# Substitutions in a helical minibinder against a bacterial SpoIIAA-like protein

The target was a bacterial SpoIIAA-like protein with the sequence: MLKHTLISPEGILILEPSAPLEAADFKAVAKDIDPYLADHDALSGVLVLAQAFPGWLNLEAAISHLQLIERYHQKIKKLAVVSDNGLLAELPTFAGHLLHPEVKHFSEDAYEDALSWLREAVTAGR

The starting design was a 63-residue minibinder with the sequence: SDEALRRFVKFWADLLRDFLRPSPNVEAELERVRDIFEKLDSDFARRLVEFLDGYLREVRRAQ

A model of the two together, with the target as the first chain:
């Protein structure tokens, strides 16, 4: 179960996992962001707000997650990981070298700082 | 880059192992991932497949 919110027109996607992730969760995200990407070249940012990684319901969900990353990572400028979880805090140490977006970790109490950091990408084109 | 990809694959393999089965067959699951991504035409997918091929070869040699 993945709650997603697209803040338009800024192009900031908020992701809040709450239960094991399903393939349908990623299809719903793609359905909401594709119209934005038809009118804009990129998302300014993605913010993942998570207390823990909730797992995948099944292998199809894990594959769908990787497919989402493969399809969209080139179209994201910044990725903020907002969590106190040690596993999730490790992601920026290697993800920024593998994926297109700039990746940064924030503690859970720094949610507004994470939003401010993502919003720097909104104003970069001006 | 090779080190970042190694950590990424290990991260995903550990997550698969931890989250779905009383006795997960991570090798078989990674082989399914490898086969699916082999059909994609992106740099990310190509690099992932190349790394998974090497990783699976090393896992099989250890047995």
């Amino acid at each position: 179960m993945l709650k997603h919110t697209l803040i338009s027109p800024e192009g900031i996607l908020i992701l809040e996992p709450s239960a094991p992730l399903e393939a349908a969760d990623f299809k719903a995200v793609a359905k909401d962001i594709d119209p934005y990407l038809a009118d804009h070249d990129a998302l300014s940012g993605v913010l993942v707000l998570a207390q823990a990684f909730p797992g995948w319901l099944n292998l199809e969900a894990a594959i769908s997650h990787l497919q989402l990353i493969e399809r969209y990572h080139q179209k994201i400028k910044k990725l903020a990981v907002v969590s106190d979880n040690g596993l999730l805090a490790e992601l920026p140490t290697f993800a920024g070298h593998l994926l297109h977006p700039e990746v940064k970790h924030f503690s859970e109490d720094a949610y507004e700082d994470a939003l401010s950091w993502l919003r720097e990408a909104v104003t970069a084109g001006r | 880059s090779d080190e970042a990809l190694r950590r990424f694959v290990k991260f995903w393999a550990d997550l698969l192992r931890d989250f779905l089965r009383p006795s997960p067959n991570v090798e078989a699951e990674l082989e399914r991932v490898r086969d699916i991504f082999e059909k994609l035409d992106s740099d990310f997918a190509r690099r992932l497949v190349e790394f998974l091929d090497g990783y699976l070869r090393e896992v099989r040699r250890a047995q």

The target site was largely hydrophobic. One part comprised the loop residues F53, P54, G55, W56 and N58, the helical residues L59, A62, I63, L66, Q67, I69 and E70, and H73 just beyond them. The other comprised the helical residues L87, E90, L91, T93, F94, H97 and L98, followed by L99.

All structures and binding outcomes described here were computed, not measured. Each variant was built on and compared with the incumbent, the best design up to that point. The first incumbent was the starting design, which could not be placed on the target with confidence, so its residues had no assignable contacts.

## F44W

Binder F44, in helix 3, was replaced by the larger tryptophan. The substitution was predicted to be neutral, and the complex remained unresolved.

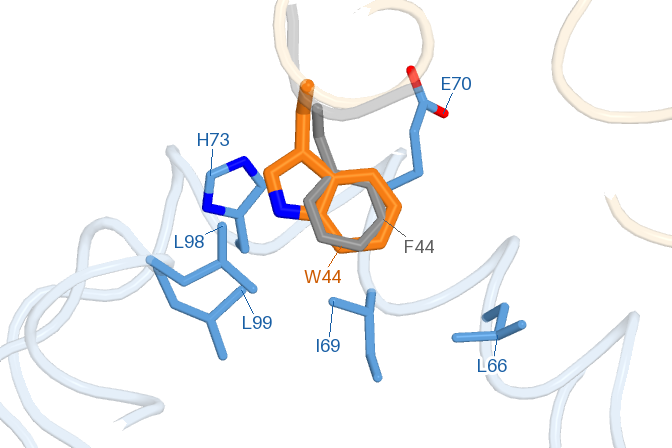
Binder F44W with target L66, I69, E70 and H73; in the close-ups, the old side chain is gray, the new one orange and target residues blue. In every panel, a dashed line is a polar contact in that particular model; only those that persist from model to model count as bonds in the text.

## V33I/I36Y

Two branched residues in binder helix 2 were enlarged. The variant ranked about level with the incumbent and was not retained. It did acquire a defined pose, with I33 against target L59 and I63, and Y36 against target I63 and hydrogen-bonded to Q67. Plausible contacts alone thus did not guarantee better predicted binding.

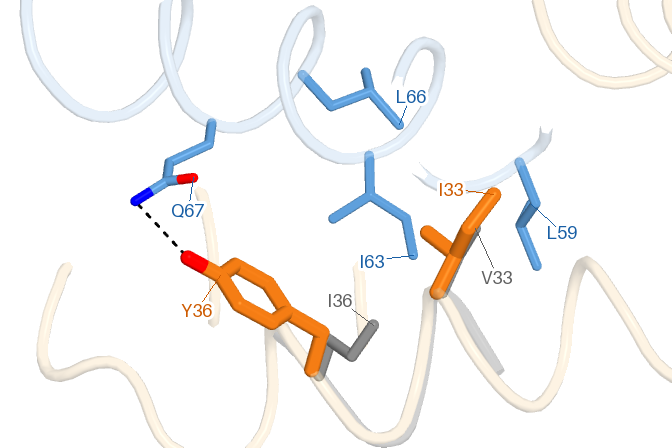
Binder V33I/I36Y with target L59, I63, L66 and Q67.

## E29R/A45M

This pair reversed a charge in binder helix 2 and lengthened a small side chain in helix 3. The variant was less likely to bind, by the model. With no reliable pose, the loss could not be traced to either substitution.

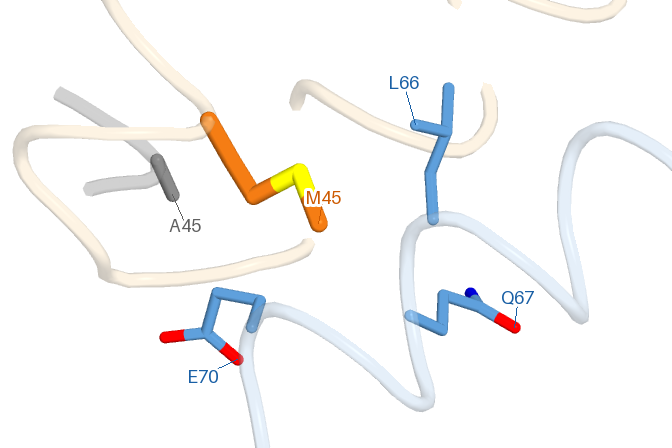
Binder A45M with target L66, Q67 and E70.

## L20Q/F37I

A loop leucine of the binder became polar, and a phenylalanine in helix 2 lost its ring. The pair came out behind in the prediction, again without a settled placement. Reduced hydrophobic surface was a possible cause, but neither substitution was tested alone.

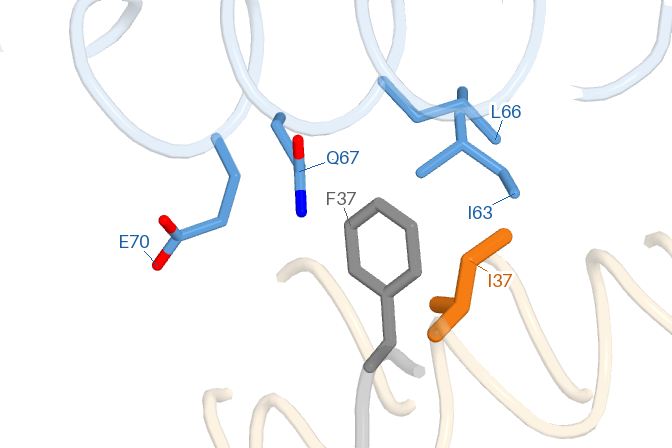
Binder F37I with target I63, L66, Q67 and E70.

## F44Y

Tyrosine added a hydroxyl to the ring of binder F44. The prediction was essentially unchanged and the pose still uncertain. Neither alternative aromatic residue had improved on phenylalanine.

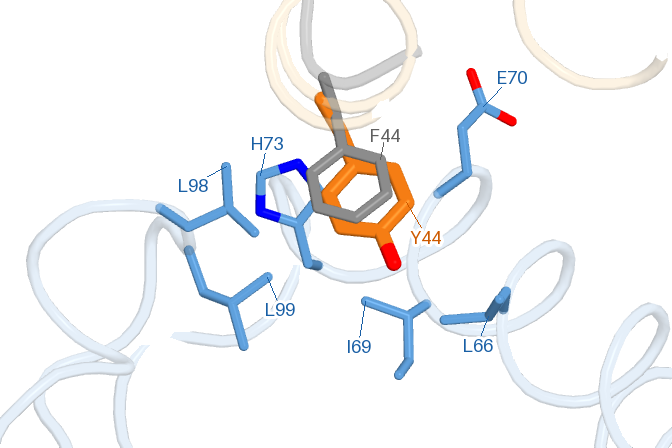
Binder F44Y with target L66, I69, E70 and H73.

## R7G

The charged side chain of binder R7, in helix 1, was removed. The variant scored on a par with the incumbent and remained unplaced. Such a tie said little about the arginine's role in a formed interface.

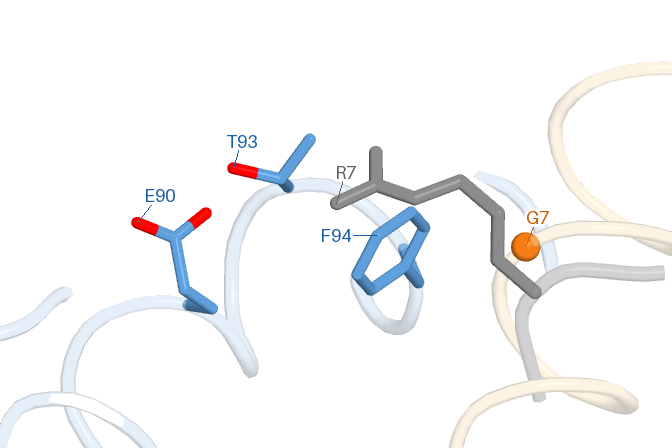
Binder R7G with target E90, T93 and F94.

## V33A/I36T

Binder V33 and I36 in helix 2, still without assigned contacts, were both made smaller. The pair was predicted to be beneficial and became the incumbent. A defined pose emerged, in which A33 rested on target I63 and T36 only grazed Q67. Since larger residues here had brought no gain, reduced bulk may have let helix 2 sit more comfortably against the target, although the two contributions could not be separated.

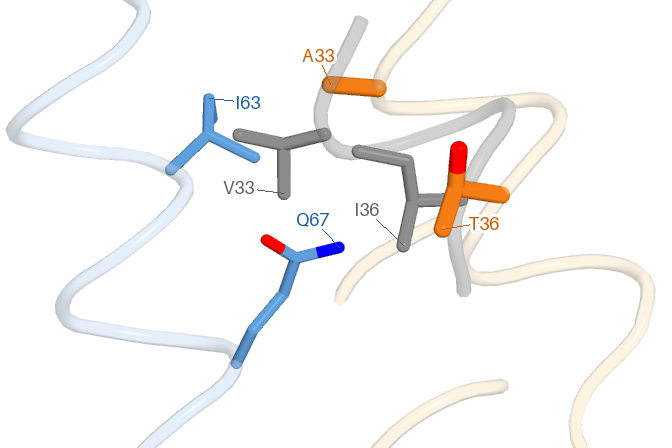
Binder V33A/I36T with target I63 and Q67, the old binder superposed on the new pose.

## L5N/F37M

In the new incumbent, binder L5 in helix 1 made no consistent target contact, while F37 lay against target L66 and Q67. Changing them to asparagine and methionine gave a variant that ranked lower. The defined pose was lost. Both variants that replaced F37 had now fallen behind, suggesting a use for its ring, but each carried a second substitution, and asparagine could itself have weakened helix 1.

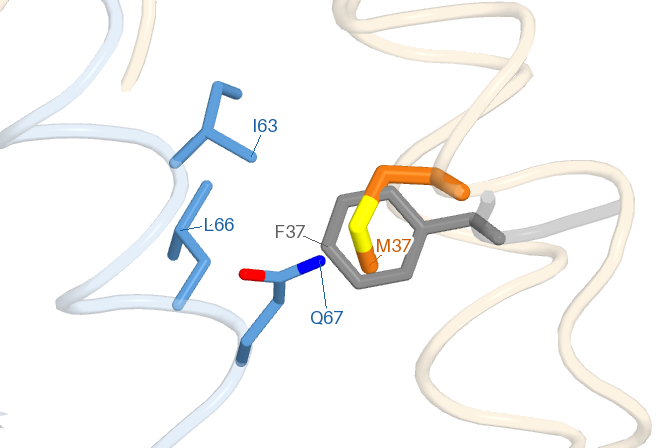
Binder F37M with target I63, L66 and Q67.

## R21Y/L48A

Binder R21, in a loop, had no persistent partner on the target, whereas L48 in helix 3 touched target L66. With tyrosine and alanine in their places, the variant scored below the incumbent. It could no longer be positioned reliably. Truncating the leucine may have removed hydrophobic cover from L66, though an effect of Y21 could not be excluded.

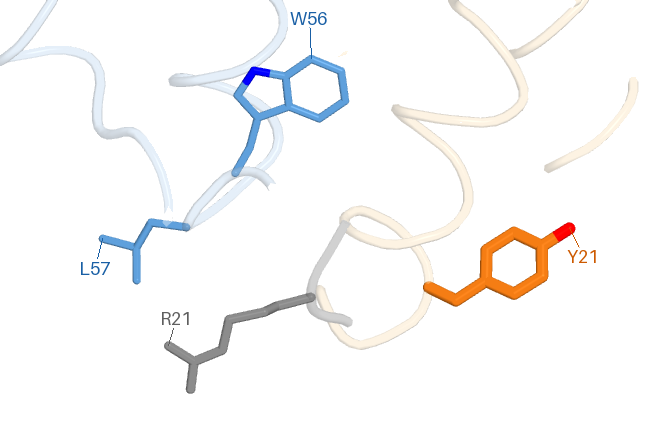
Binder R21Y with target W56 and L57, the variant superposed on the earlier design's pose.

## F11V/W12Y

Two aromatic residues in binder helix 1 were reduced in size. F11 had contacted target L87, L91 and F94, and W12 had contacted target W56, A62, H65 and L66. The pair was predicted to be neutral and was not carried forward. V11 reached only F94, while Y12 kept W56 and L66 and hydrogen-bonded to the backbone of A62. Binder R7 also lost its hydrogen bond to the backbone of target T93. A gain at one position might have offset a loss at the other.

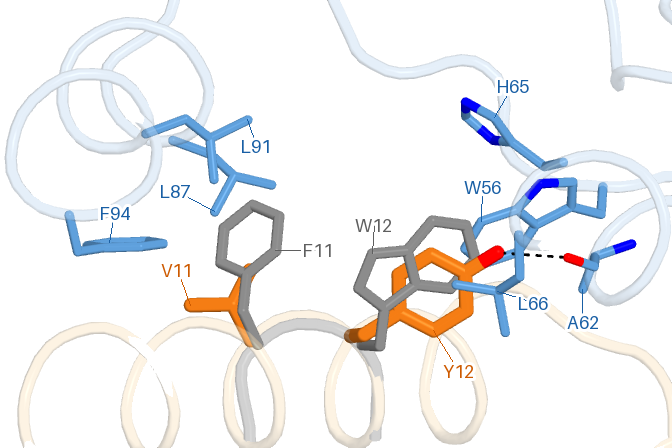
Binder F11V/W12Y with target W56, A62, H65, L66, L87, L91 and F94.

## W12L

Binder W12, which spanned target W56, A62, H65 and L66, was changed to leucine alone. The variant came out behind in the prediction. No dependable pose remained, suggesting that this incumbent relied on a broad ring at position 12 to hold its place.

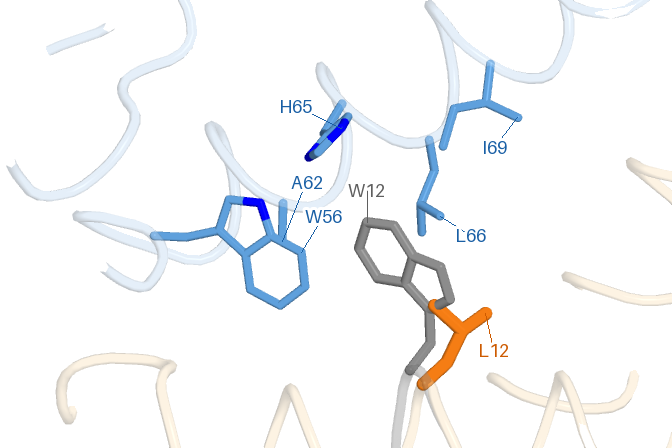
Binder W12L with target W56, A62, H65, L66 and I69.

## L52Q

Binder L52 in helix 3, which only brushed target I63, was replaced by polar glutamine. The substitution was predicted to be deleterious, and the placement became uncertain. So marginal a contact hardly explained this; the leucine may instead have supported the binder's own core.

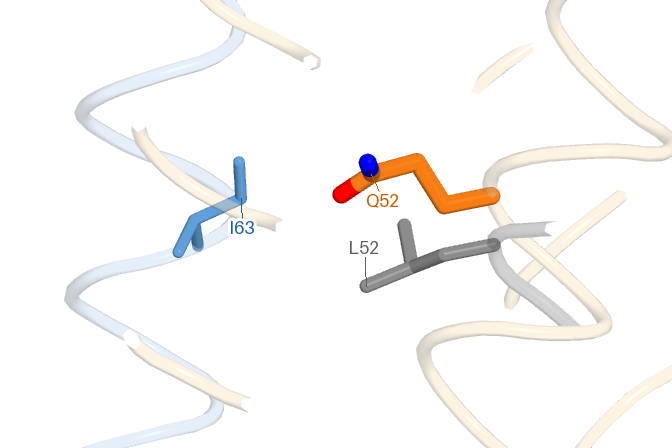
Binder L52Q with target I63.

## L5V/F11M

Binder L5, with no regular target contact, became valine, and F11, set against target L87, L91 and F94, became methionine. By the model, this variant was less likely to bind, and its pose was unresolved. Loss of the ring was not a sufficient explanation, since F11V had been tolerated alongside W12Y. Both variants altering L5 had done worse, so an effect on the binder's fold was also possible.

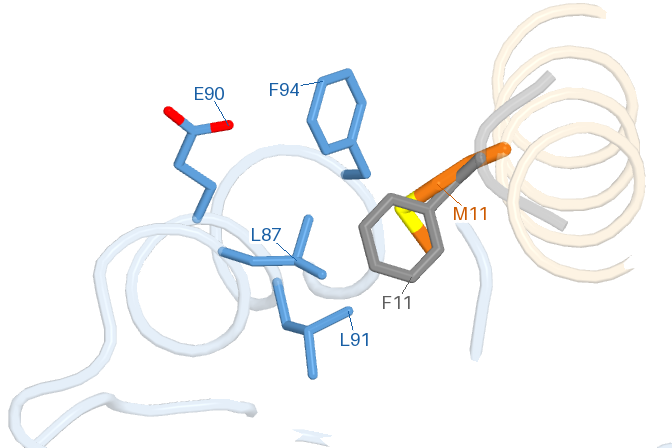
Binder F11M with target L87, E90, L91 and F94.

## R7M

Binder R7 hydrogen-bonded to the side chain and backbone of target T93 and lay against T93 and F94. Methionine in its place ranked about the same, and the incumbent stood. M7 kept only the F94 contact, implying that the hydrogen bonds added little to predicted binding.

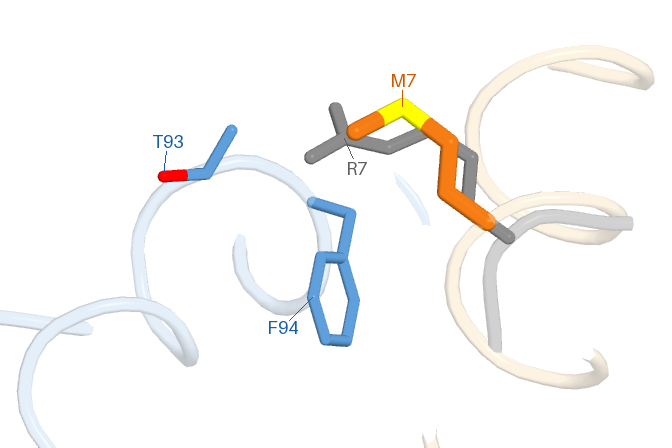
Binder R7M with target T93 and F94.

## V26Y

Binder V26, in helix 2, made only glancing contact with target L59. With tyrosine there, the variant scored far above the incumbent and replaced it. Y26 lay firmly against L59, and two further contacts appeared, binder L20 with target W56 and binder L48 with target E70. The larger ring probably bridged a gap that valine could not, steadying the wider interface.

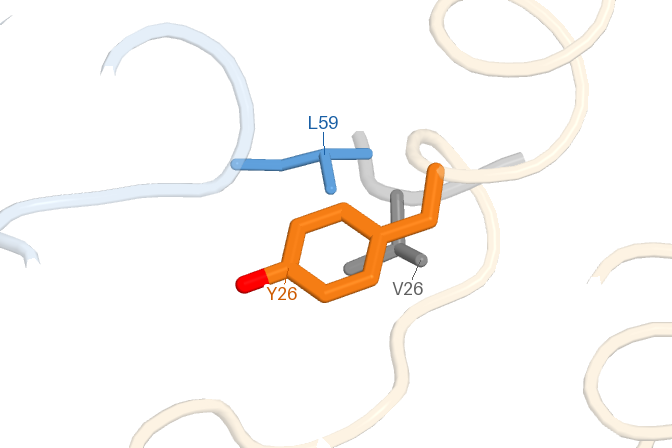
Binder V26Y with target L59.

## W12L

Leucine was again substituted for binder W12, now with Y26 present and the tryptophan contacting target W56, H65, L66 and I69. The variant came out far ahead in the prediction and became the incumbent. L12 touched only L66, and contacts of binder F44 with target H73 and of binder L48 with target E70 disappeared.

The contacts did not explain the gain. The two backgrounds in which W12L was tested differed only by V26Y, so its effect depended on that substitution. Possibly, once Y26 secured the pose, the tryptophan was no longer needed as an anchor and a smaller residue allowed a better fit.

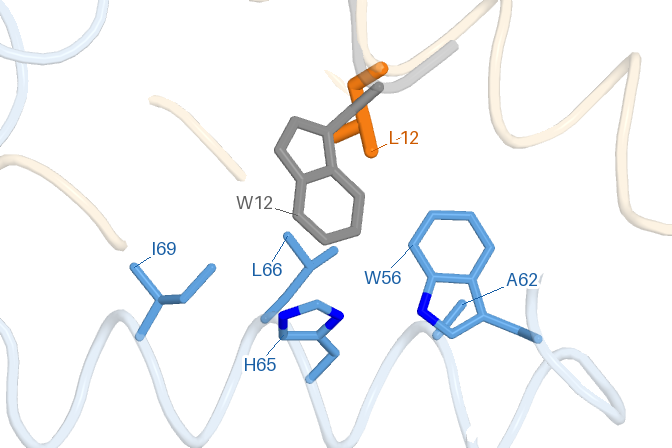
Binder W12L with target W56, A62, H65, L66 and I69.

## R7F

Binder R7 now formed a salt bridge with target E90, hydrogen-bonded to T93 and touched F94. Its replacement by phenylalanine was predicted to be neutral and was not kept. F7 lay against T93 and F94 without the polar interactions. As with glycine and methionine, the position appeared permissive, perhaps because exposed polar contacts gain little over hydration.

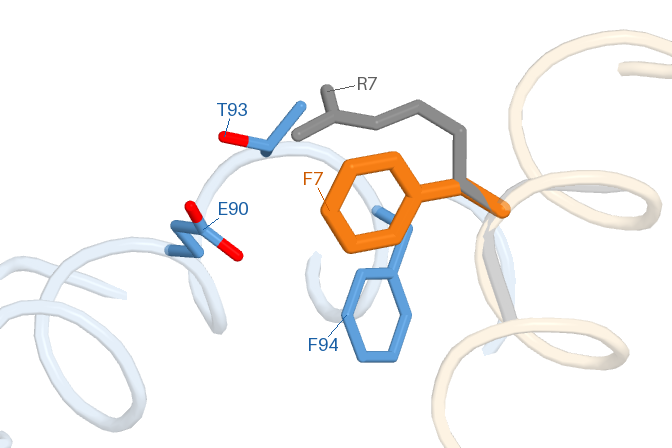
Binder R7F with target E90, T93 and F94.

## F19V

Binder F19, at the end of helix 1, covered target F53, P54 and G55. The valine variant was far less likely to bind, by the model. V19 met target W56 and N58 instead, and the pose shifted. Binder F37 gained a contact with target E70, but binder A4, R7 and F11 lost their interactions with target L98, T93 and L91, respectively. The flat ring had probably fixed the position of the whole helix by resting on the target loop.

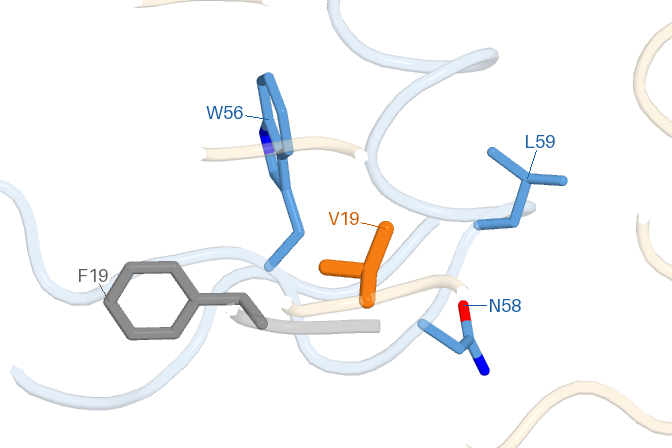
Binder F19V with target W56, N58 and L59, the old binder superposed on the new pose.

## A4G

Binder A4, near the start of helix 1, sat against target H97 and L98. Removing its methyl group was predicted to be strongly deleterious. G4 only skimmed target F94 and H97. Although binder F19 gained target L87, the salt bridge from binder R7 to target E90 was lost, as were the contacts of binder L12 with target L66 and binder L16 with target W56. Glycine probably both left a gap and loosened the helix.

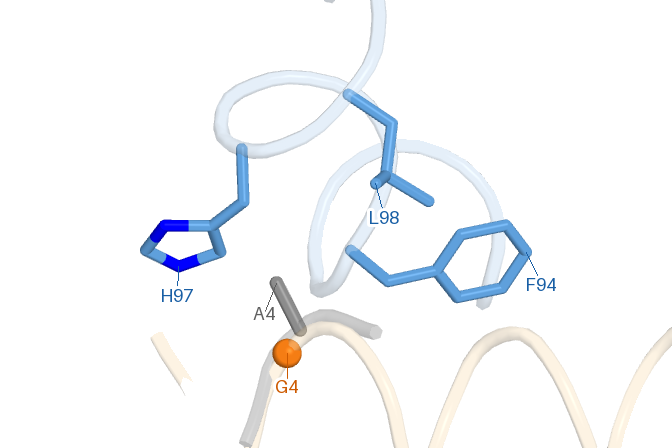
Binder A4G with target F94, H97 and L98.

## The final design

The best design carried W12L/V26Y/V33A/I36T. It ranked far higher than the starting design and had a confidently predicted interface.

Its sequence was: SDEALRRFVKFLADLLRDFLRPSPNYEAELERARDTFEKLDSDFARRLVEFLDGYLREVRRAQ

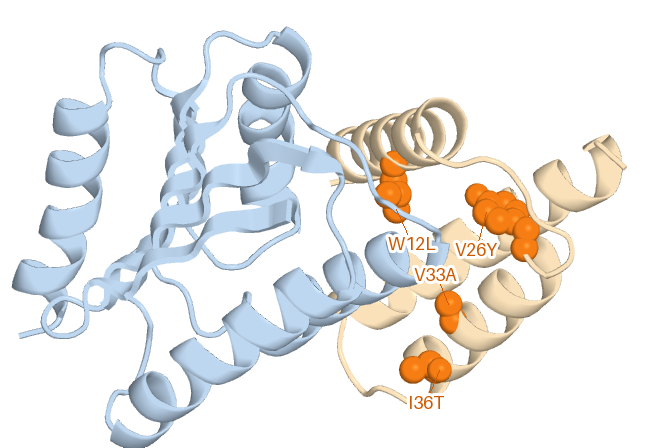
The final complex, with the target in pale blue, the binder in pale orange and side chains that differ from the start as orange spheres.

## What the predictions favored

The target favored a broad hydrophobic face. In binder helix 1, A4, F8 and F11 covered the target surface formed by L87, L91, F94, H97 and L98, while L15, L16 and F19 met the target loop from F53 to W56. Binder L20, Y26, E29 and L30 surrounded target L59, and binder A33 met target I63. Binder L12, F37 and L48 converged on target L66, and binder L40, S42 and F44 gathered at target E70, with serine supplying a hydrogen bond.

The clearest predicted preferences in the binder were for aromatic rings at 19 and 26, alanine over glycine at 4, and leucine over tryptophan at 12, provided Y26 was present. Small residues at 33 and 36 were favored as a pair. Position 7 tolerated varied chemistry, and larger aromatics at 44 offered nothing in the starting background. The predictions argued against shrinking A4 or F19 and against a polar residue at 52. More tentatively, because they were changed only in pairs, the binder's L5, L20, F37 and L48 were best left as they were.